User: The target is a DNA polymerase III epsilon subunit-like protein from the Bacteroidota/Chlorobiota group.

Target sequence: MTWTDRPLRTAPLVFFDLETTALRPDRGGRICEMAVVDQNGIRFDWCSDAASPRDDAVSRQLPTLVGHLESGIVVGHNLQFDFRFLTYEAERLALNGLDLRFVDTLGLARSLLDVPDTYQLEALLSHFDAVPRKTLHTAAGDALATRTLFWHLVEHDSLQTLSDAHVQRLQWGL

Starting nanobody, numbered sequentially along the chain: QVQLQESGGGLVQAGGSLRLSCAASGSDDDDNSMGWYRQAPGKQREFVAISNAIFTIYAGSVKGRFTISRDNAKNTVYLQMNSLEPEDTAVYYCNVNEDGKDYWGQGTQVTVSA

Predicted complex (target, then binder):
């Protein structure tokens, strides 16, 4: 049995989001929030100190974040964005390589749904009438919302295994 | 802004192969997602494949038979279709998502005869 045959309901899923100060790390963007959510709720939640925009805060948090991500199967929305920042910072800090397994809910939704609007997180939640009461656009809020979206997608198409959810692998710097 | 031009469609016998191409112009973002959808007469458009920098996803009905690939230097996405079946008959559309906006080609007809 390969690890991709593992049932979704027993897989160690970790829901992940970053918030950043700009769209591109190579153009001055910095990570300002990190969140990891599991089946029990918020596992890791960090927000930068607005009074100190120094690199030190990200460098202290990044190894802990990577540990959470490597402990399970990462689930996030439009993870190309988040992984761009993650790998940029990992290179800057000369960390060991990354070996992550993940499901991108944007890609998954595109494979399952033909929606008239956009596949942005808020629009997909609205499609399922599941928009949360809390404000989106915090890392913790978006990670919780991604967990909600993920299970709606799973139920919509009766997905059973990690393979059904199109689990992927990111290997960087190995 | 982004304009897409599909090519490579045609008539083929069951078991045959075709290679579709989609050239994108007006795009300068190599982080976009590119994909293929198809629509048979009287049916809704359905997903075929999508690829970006970190993932590739196929519809279950084509997995193992179709391969999406990408040449960033030419800003072109390809769909290699092998072991074609009559049920693959459809108009195939190229899709590019750039900055949250979806762009579509005009479509290319693929017809698979028994």
């Amino acid at each position: 049995m390969t690890w991709t045959d593992r049932p979704l309901r027993t897989a160690p899923l970790v829901f992940f989001d970053l918030e950043t100060t700009a769209l591109r790390p190579d153009r001055g963007g910095r990570i300002c929030e990190m969140a990891v959510v599991d089946q029990n709720g918020i596992r890791f939640d960090w927000c930068s100190d607005a009074a100190s925009p120094r690199d030190d805060a990200v460098s202290r948090q990044l190894p802990t974040l990577v540990g959470h991500l490597e402990s399970g199967i990462v689930v996030g929305h439009n993870l190309q964005f988040d992984f761009r920042f993650l790998t940029y910072e990992a290179e800057r800090l000369a960390l060991n390589g990354l070996d992550l397994r993940f499901v991108d809910t944007l890609g998954l939704a595109r494979s399952l749904l033909d929606v008239p609007d956009t596949y942005q997180l808020e629009a997909l939640l609205s499609h399922f009438d599941a928009v949360p009461r809390k404000t989106l656009h915090t890392a913790a809020g978006d990670a919780l919302a991604t967990r909600t979206l993920f299970w709606h997608l799973v139920e919509h198409d009766s997905l059973q295994t990690l393979s059904d959810a199109h689990v992927q692998r990111l290997q960087w710097g190995l | 802004q982004v304009q897409l031009q599909e090519s490579g469609g045609g008539l083929v016998q069951a078991g045959g192969s075709l290679r579709l191409s989609c050239a994108a112009s007006g795009s300068d973002d190599d982080d976009n997602s590119m994909g293929w959808y198809r629509q048979a007469p009287g049916k809704q458009r359905e997903f075929v494949a999508i690829s970006n920098a970190i993932f590739t996803i196929y519809a279950g009905s084509v997995k193992g038979r179709f391969t999406i690939s990408r040449d960033n230097a030419k800003n072109t996405v390809y769909l290699q279709m092998n072991s074609l079946e009559p049920e693959d008959t459809a108009v195939y559309y190229c899709n590019v998502n750039e900055d949250g906006k979806d762009y579509w080609g005009q479509g290319t007809q693929v017809t698979v005869s028994a």

Every structure and outcome discussed here is a computed prediction, with nothing measured. What does I54L do?

Expert: It underperforms the starting design in silico by a wide margin. The binder's Ile54, in CDR2, rests against the target's Leu79, Gln80, Phe83 and Phe102. With leucine, no reliable pose emerges. Both side chains are hydrophobic and equal in size, so their different branching may matter in this setting.

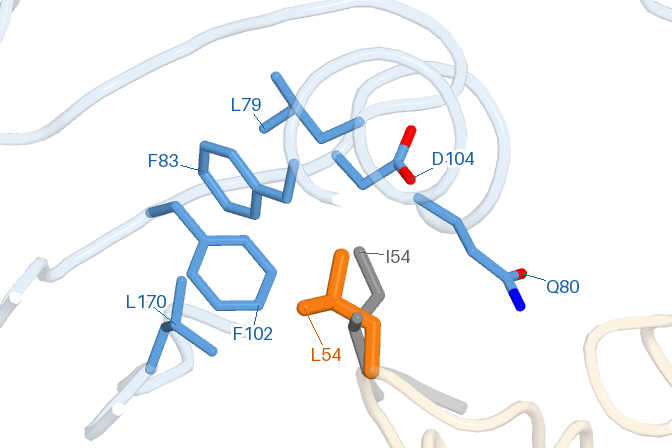
I54L near the target's Leu79, Phe83 and Phe102, with the old side chain gray, the new one orange and target residues blue. These views use one predicted model apiece and draw its polar contacts as dashes; some don't hold up in repeat predictions, and the text doesn't count them.

User: And I54V + D102G?

Expert: This candidate performs about level with the start, which remains the running best. The smaller Val54 keeps most of isoleucine's packing but loses the target's Leu79. In CDR3, Gly102 gives up a salt bridge to the target's Arg110, while the binder's Ser33 and Asn95 gain hydrogen bonds to that arginine, perhaps compensating.

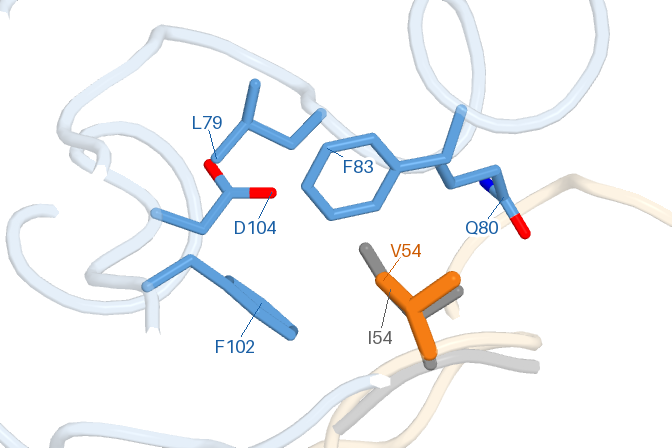
I54V beside the target's Leu79, Gln80, Phe83 and Phe102.

User: How about I54L + T56E + I57F?

Expert: It underperforms heavily in silico. In the starting CDR2, Thr56 makes a backbone hydrogen bond to the target's Gln168, and Ile57 lies against the target's Gly107 and His166. The candidate has no dependable pose, so the three edits cannot be weighed separately.

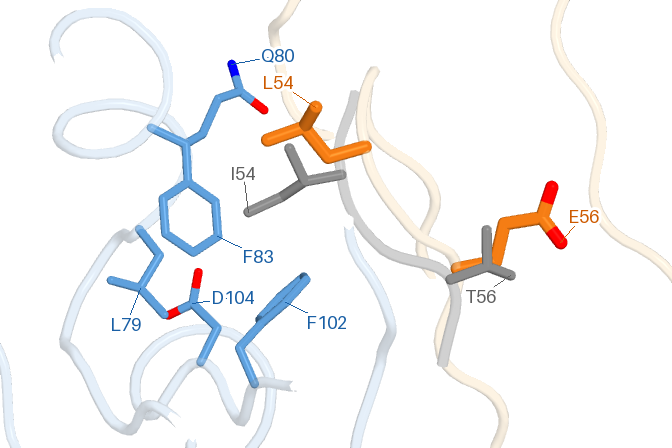
I54L + T56E overlaid on the earlier pose, near the target's Leu79, Phe83 and Phe102.

User: What happens with N32D + A53D + F55W?

Expert: It outperforms the start by a large margin in silico and becomes the running best. In CDR2, Trp55 keeps phenylalanine's contacts with the target's Asp104, Gly107 and Gln168, reaches its Phe102, and hydrogen-bonds to Asp104. Tryptophan offers a broader ring and an NH donor, plausibly suiting this partly polar surface. The binder's Asp53 retains alanine's contacts with the target's Gln80, which Asp32 in CDR1 only grazes. No edit can be credited alone.

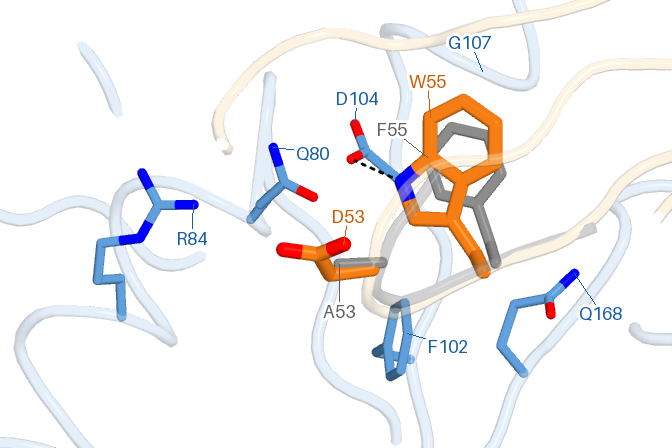
F55W + A53D with the target's Gln80, Phe102, Asp104 and Gln168.

User: What about I54L + T56E + I57F on this new background?

Expert: Again the combination underperforms severely in silico. The binder's packing at 54 and 57 and its backbone bond at 56 give way to an uncertain pose, even with Trp55 present.

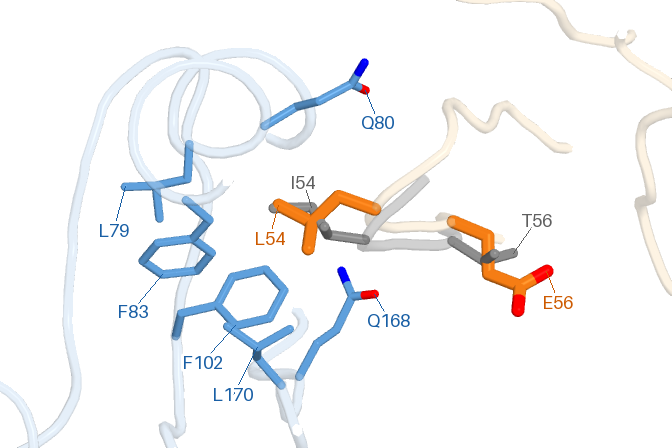
I54L + T56E near the target's Leu79, Phe83, Phe102 and Gln168.

User: And I54L + I57N + N97S?

Expert: This one greatly underperforms the running best in silico. The binder shifts: Leu54 now meets the target's Phe83 and Arg84, losing Leu79, Gln80 and Phe102, and polar Asn57 leaves the target's Gly107 and His166 for Gln168. In CDR3, Ser97 hydrogen-bonds to the target's Arg110, where asparagine packed. The new contacts apparently cannot make up for the displaced CDR2.

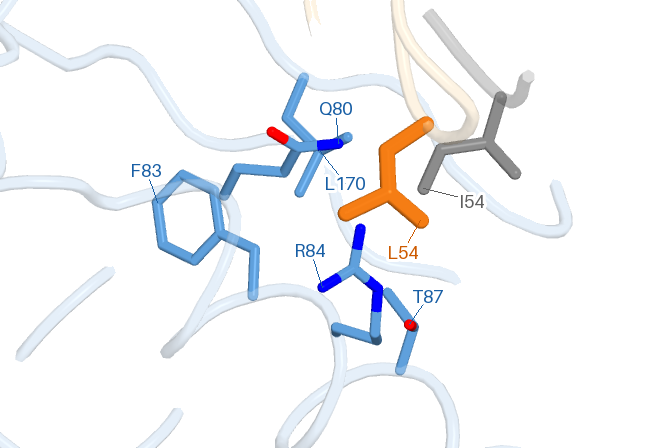
I54L with the old binder overlaid on the new pose, near the target's Gln80, Phe83 and Arg84.

User: How does I54V + I57P fare?

Expert: It underperforms sharply in silico. Neither isoleucine's packing can be traced, since the pose is unreliable. Valine was tolerated at 54 earlier, so suspicion falls on the binder's Pro57, which constrains the backbone and removes its NH.

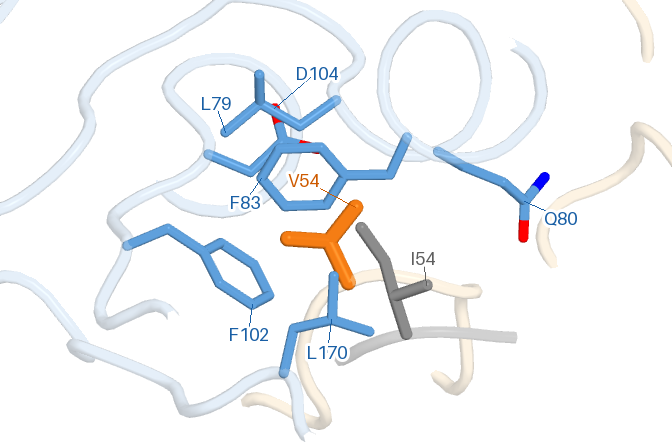
I54V overlaid on the earlier pose, beside the target's Leu79, Phe83 and Phe102.

User: What of W55L + I57N + D99Y?

Expert: In silico it underperforms by a long way, with no credible pose. Leucine lacks the ring and donor that the binder's Trp55 presents to the target's Asp104, and Asn57 replaces a hydrophobic contact residue. Either could matter, while Asp99 in CDR3 only brushed the target's Gln120.

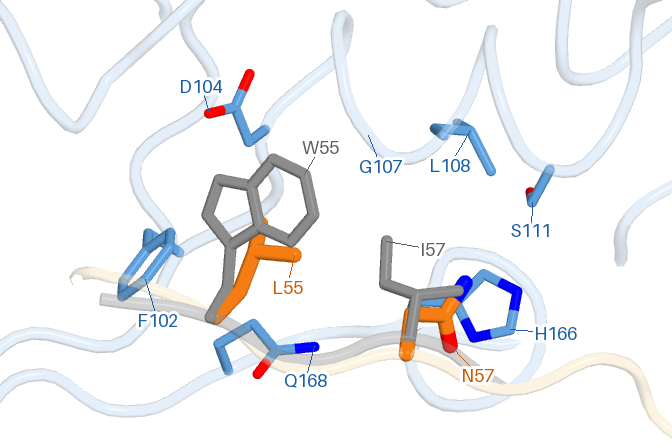
W55L + I57N overlaid on the earlier pose, near the target's Asp104, Gly107 and His166.

User: And D30W + I54R + D102E?

Expert: The candidate underperforms markedly in silico and finds no settled pose. Previously, the binder's Asp30 in CDR1 made a backbone hydrogen bond to the target's Arg84, and its Asp102 paired with Arg110. Arginine at 54 would bring charge to a largely hydrophobic patch, a plausible but unisolated cause.

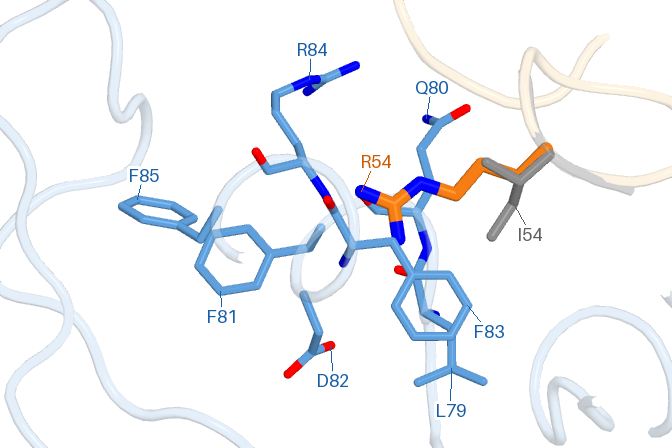
I54R overlaid on the earlier pose, near the target's Leu79, Phe83 and Arg84.

User: What does D53N + I54Y + Y58A give?

Expert: It substantially underperforms in silico. Within CDR2, Asn53 loses aspartate's hold on the target's Gln80. Tyr54 touches the target's Gln80, Phe83 and Leu170 but misses Leu79 and Phe102, suggesting that the ring is too bulky to sit as isoleucine does. The binder's position 58 hardly meets the target either way.

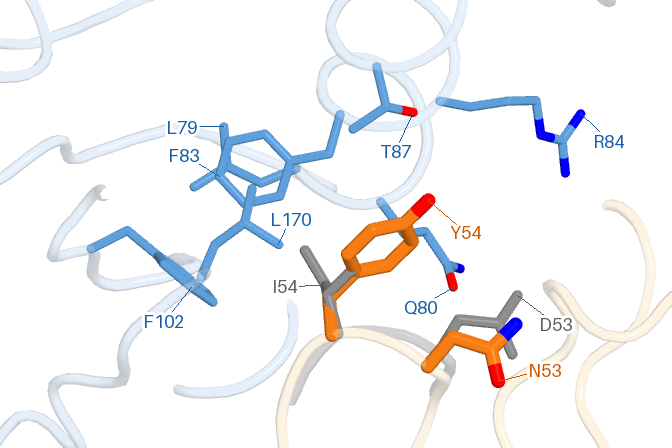
I54Y + D53N with the target's Gln80, Phe83, Phe102 and Leu170.

User: How about I57M alone?

Expert: This single edit underperforms drastically in silico. The binder's Ile57 fits against the target's Gly107 and His166, whereas methionine yields no trustworthy pose. Hydrophobicity alone therefore seems insufficient here.

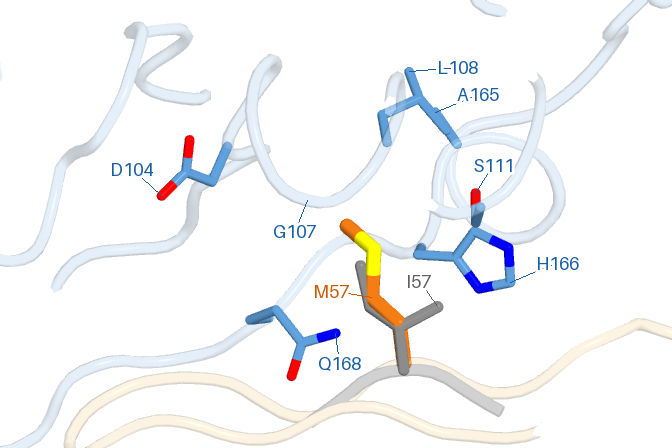
I57M near the target's Gly107, His166 and Gln168.

User: And G100N?

Expert: It outperforms the running best in silico and is carried forward. Gly100 in CDR3 only skims the target's Thr118 and Gln120, while asparagine packs against Gln120. Adding a polar side chain probably lets the binder make use of this polar target loop.

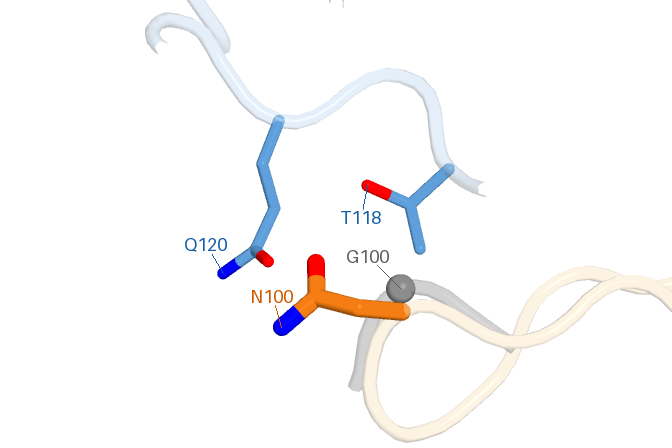
G100N beside the target's Thr118 and Gln120.

User: What about T56V + I57K?

Expert: The pair underperforms strongly in silico, leaving the pose unresolved. The binder's Thr56 bonds to the target's Gln168 through its backbone, which valine could in principle also do. Replacing Ile57 with long, charged lysine is the likelier cause.

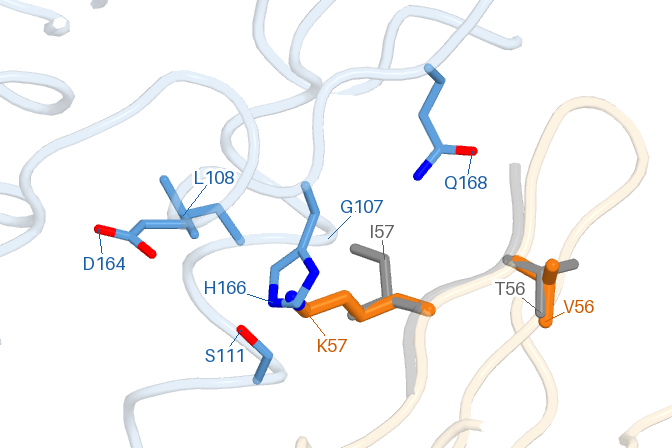
I57K + T56V overlaid on the earlier pose, near the target's Gly107, His166 and Gln168.

User: And I57L?

Expert: It underperforms by a large margin in silico. Leu57 still touches the target's Gly107 and His166, although the binder's Ile50 loses its contact with the target's Arg110. The contacts hardly explain so large a drop, but together with methionine it suggests that isoleucine's shape, branched next to the backbone, matters.

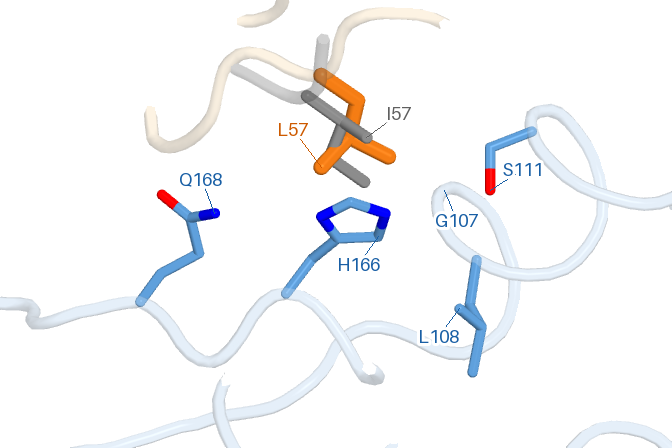
I57L with the target's Gly107, Leu108 and His166.

User: How does S33I + I54L do?

Expert: It outperforms in silico and takes over as the running best. In CDR1, Ser33 scarcely reached the target's Arg110, whereas Ile33 makes a hydrophobic contact with its Leu106. The binder's Leu54 keeps all of isoleucine's partners. Its Asn52 and Asn95 gain hydrogen bonds to the target's Gln80 and Arg110 respectively, while Asp53 lets go of Gln80. Leucine's earlier showing thus seems to depend on context. Ile33 may help seat it, but is never tried alone.

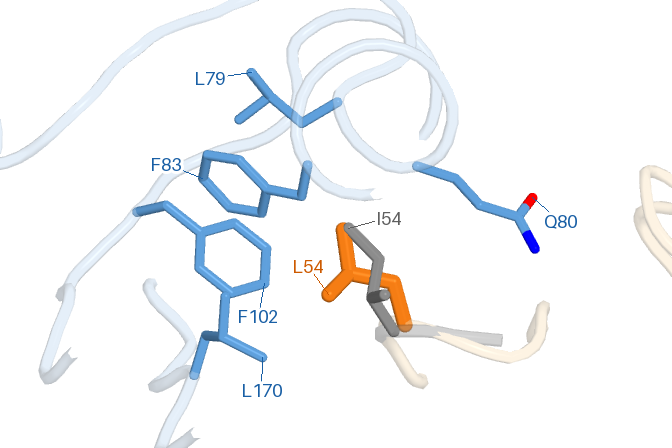
I54L against the target's Leu79, Gln80, Phe83 and Phe102.

User: What happens with D31E + N52Y + L54P?

Expert: This candidate underperforms steeply in silico. The binder's Glu31 preserves the salt bridge to the target's Arg84, but Tyr52 abandons the target's Gln80 for Asp104, and Pro54 makes no stable contact. The binder's Trp55 moves toward the target's Gln80 and Phe83, losing its bond to Asp104. The CDR2 arrangement appears to be disrupted.

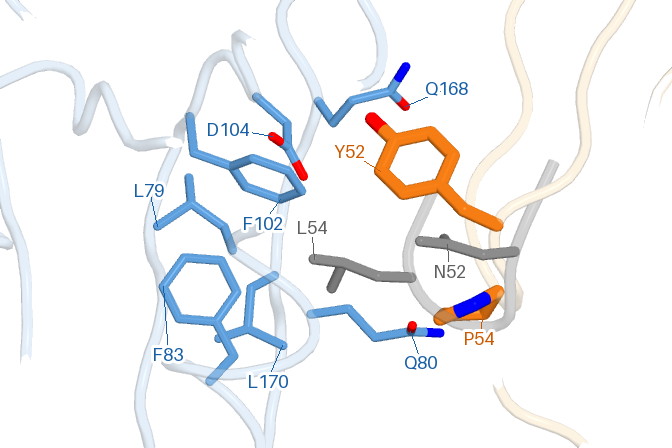
L54P + N52Y near the target's Gln80, Phe83, Phe102 and Asp104.

User: And I50F?

Expert: It underperforms in silico, though less severely. At the base of CDR2, phenylalanine keeps isoleucine's contact with the target's Arg110 and adds Gly107 and Ser111. However, the binder's framework Arg45 loses its salt bridge to the target's Asp114. The larger ring may nudge the surfaces apart there.

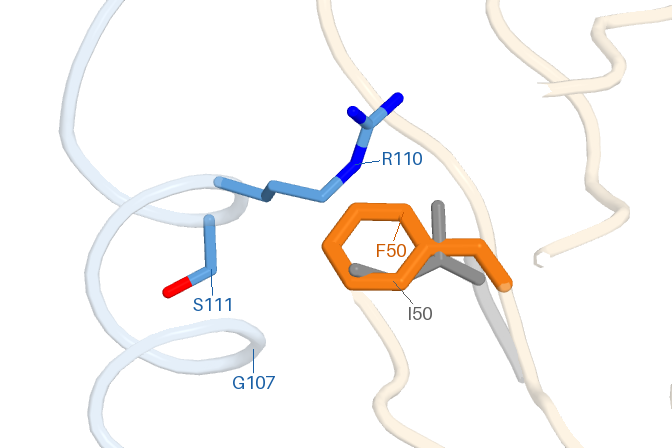
I50F against the target's Gly107, Arg110 and Ser111.

User: What about W55R + I57L + N95A?

Expert: It underperforms by a wide margin in silico, and no convincing pose forms. The binder gives up tryptophan's broad ring, takes a leucine already disfavored at 57, and loses the side chain at 95 that hydrogen-bonds to the target's Arg110. Their separate costs are unknown.

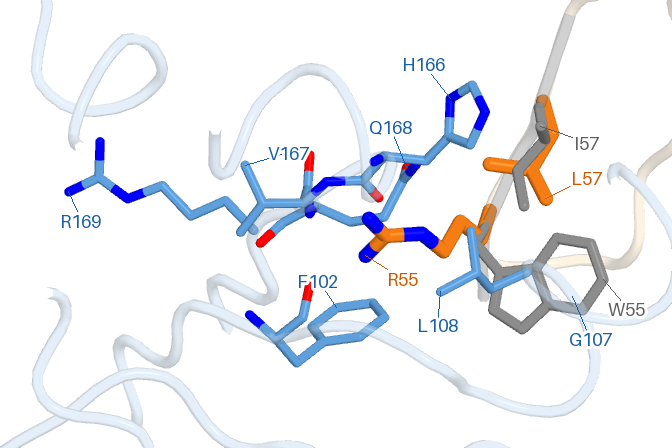
W55R + I57L overlaid on the earlier pose, near the target's Phe102, Gly107, His166 and Gln168.

User: Which design is best overall, and what does this target want?

Expert: The best carries N32D + S33I + A53D + I54L + F55W + G100N. It far outperforms the start in silico, with a confidently predicted interface.

Its sequence is: QVQLQESGGGLVQAGGSLRLSCAASGSDDDDDIMGWYRQAPGKQREFVAISNDLWTIYAGSVKGRFTISRDNAKNTVYLQMNSLEPEDTAVYYCNVNEDNKDYWGQGTQVTVSA

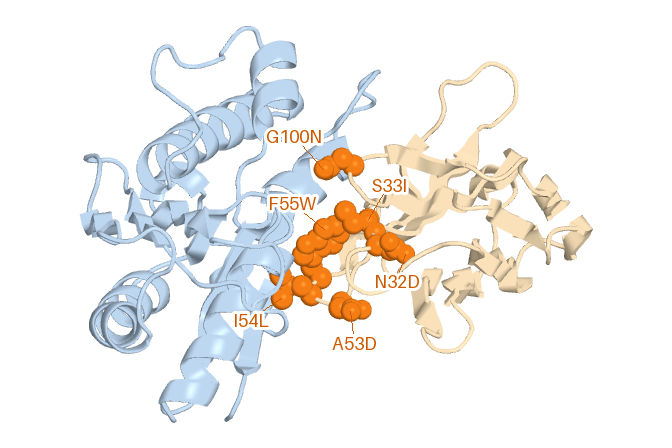
The whole final complex, with the target pale blue, the binder pale orange and side chains that differ from the start as orange spheres.

The predictions favor an interface centered on the binder's CDR2. Position 54 suits a medium aliphatic side chain against the target's Leu79, Phe83 and Phe102, with leucine favored only in the design that has Ile33 on the target's Leu106. Position 55 suits tryptophan, packing broadly and bonding to the target's Asp104. Position 57 favors isoleucine against the target's Gly107 and His166, as every candidate replacing it does much worse.

Around that core, the favored design matches the target's polar groups. The binder's Asp30, Asp31 and Asp102 pair with the target's Arg24, Arg84 and Arg110 respectively, and its Arg45 with Asp114. Its asparagines at 52, 95 and 100 meet the target's Gln80, Arg110 and Gln120, while the Thr56 backbone bonds to Gln168.

The predictions argue against replacing the binder's Ile57 or putting phenylalanine at 50 and, less certainly because those edits came in groups, against losing Trp55 or placing charge, proline or an aromatic ring at 54.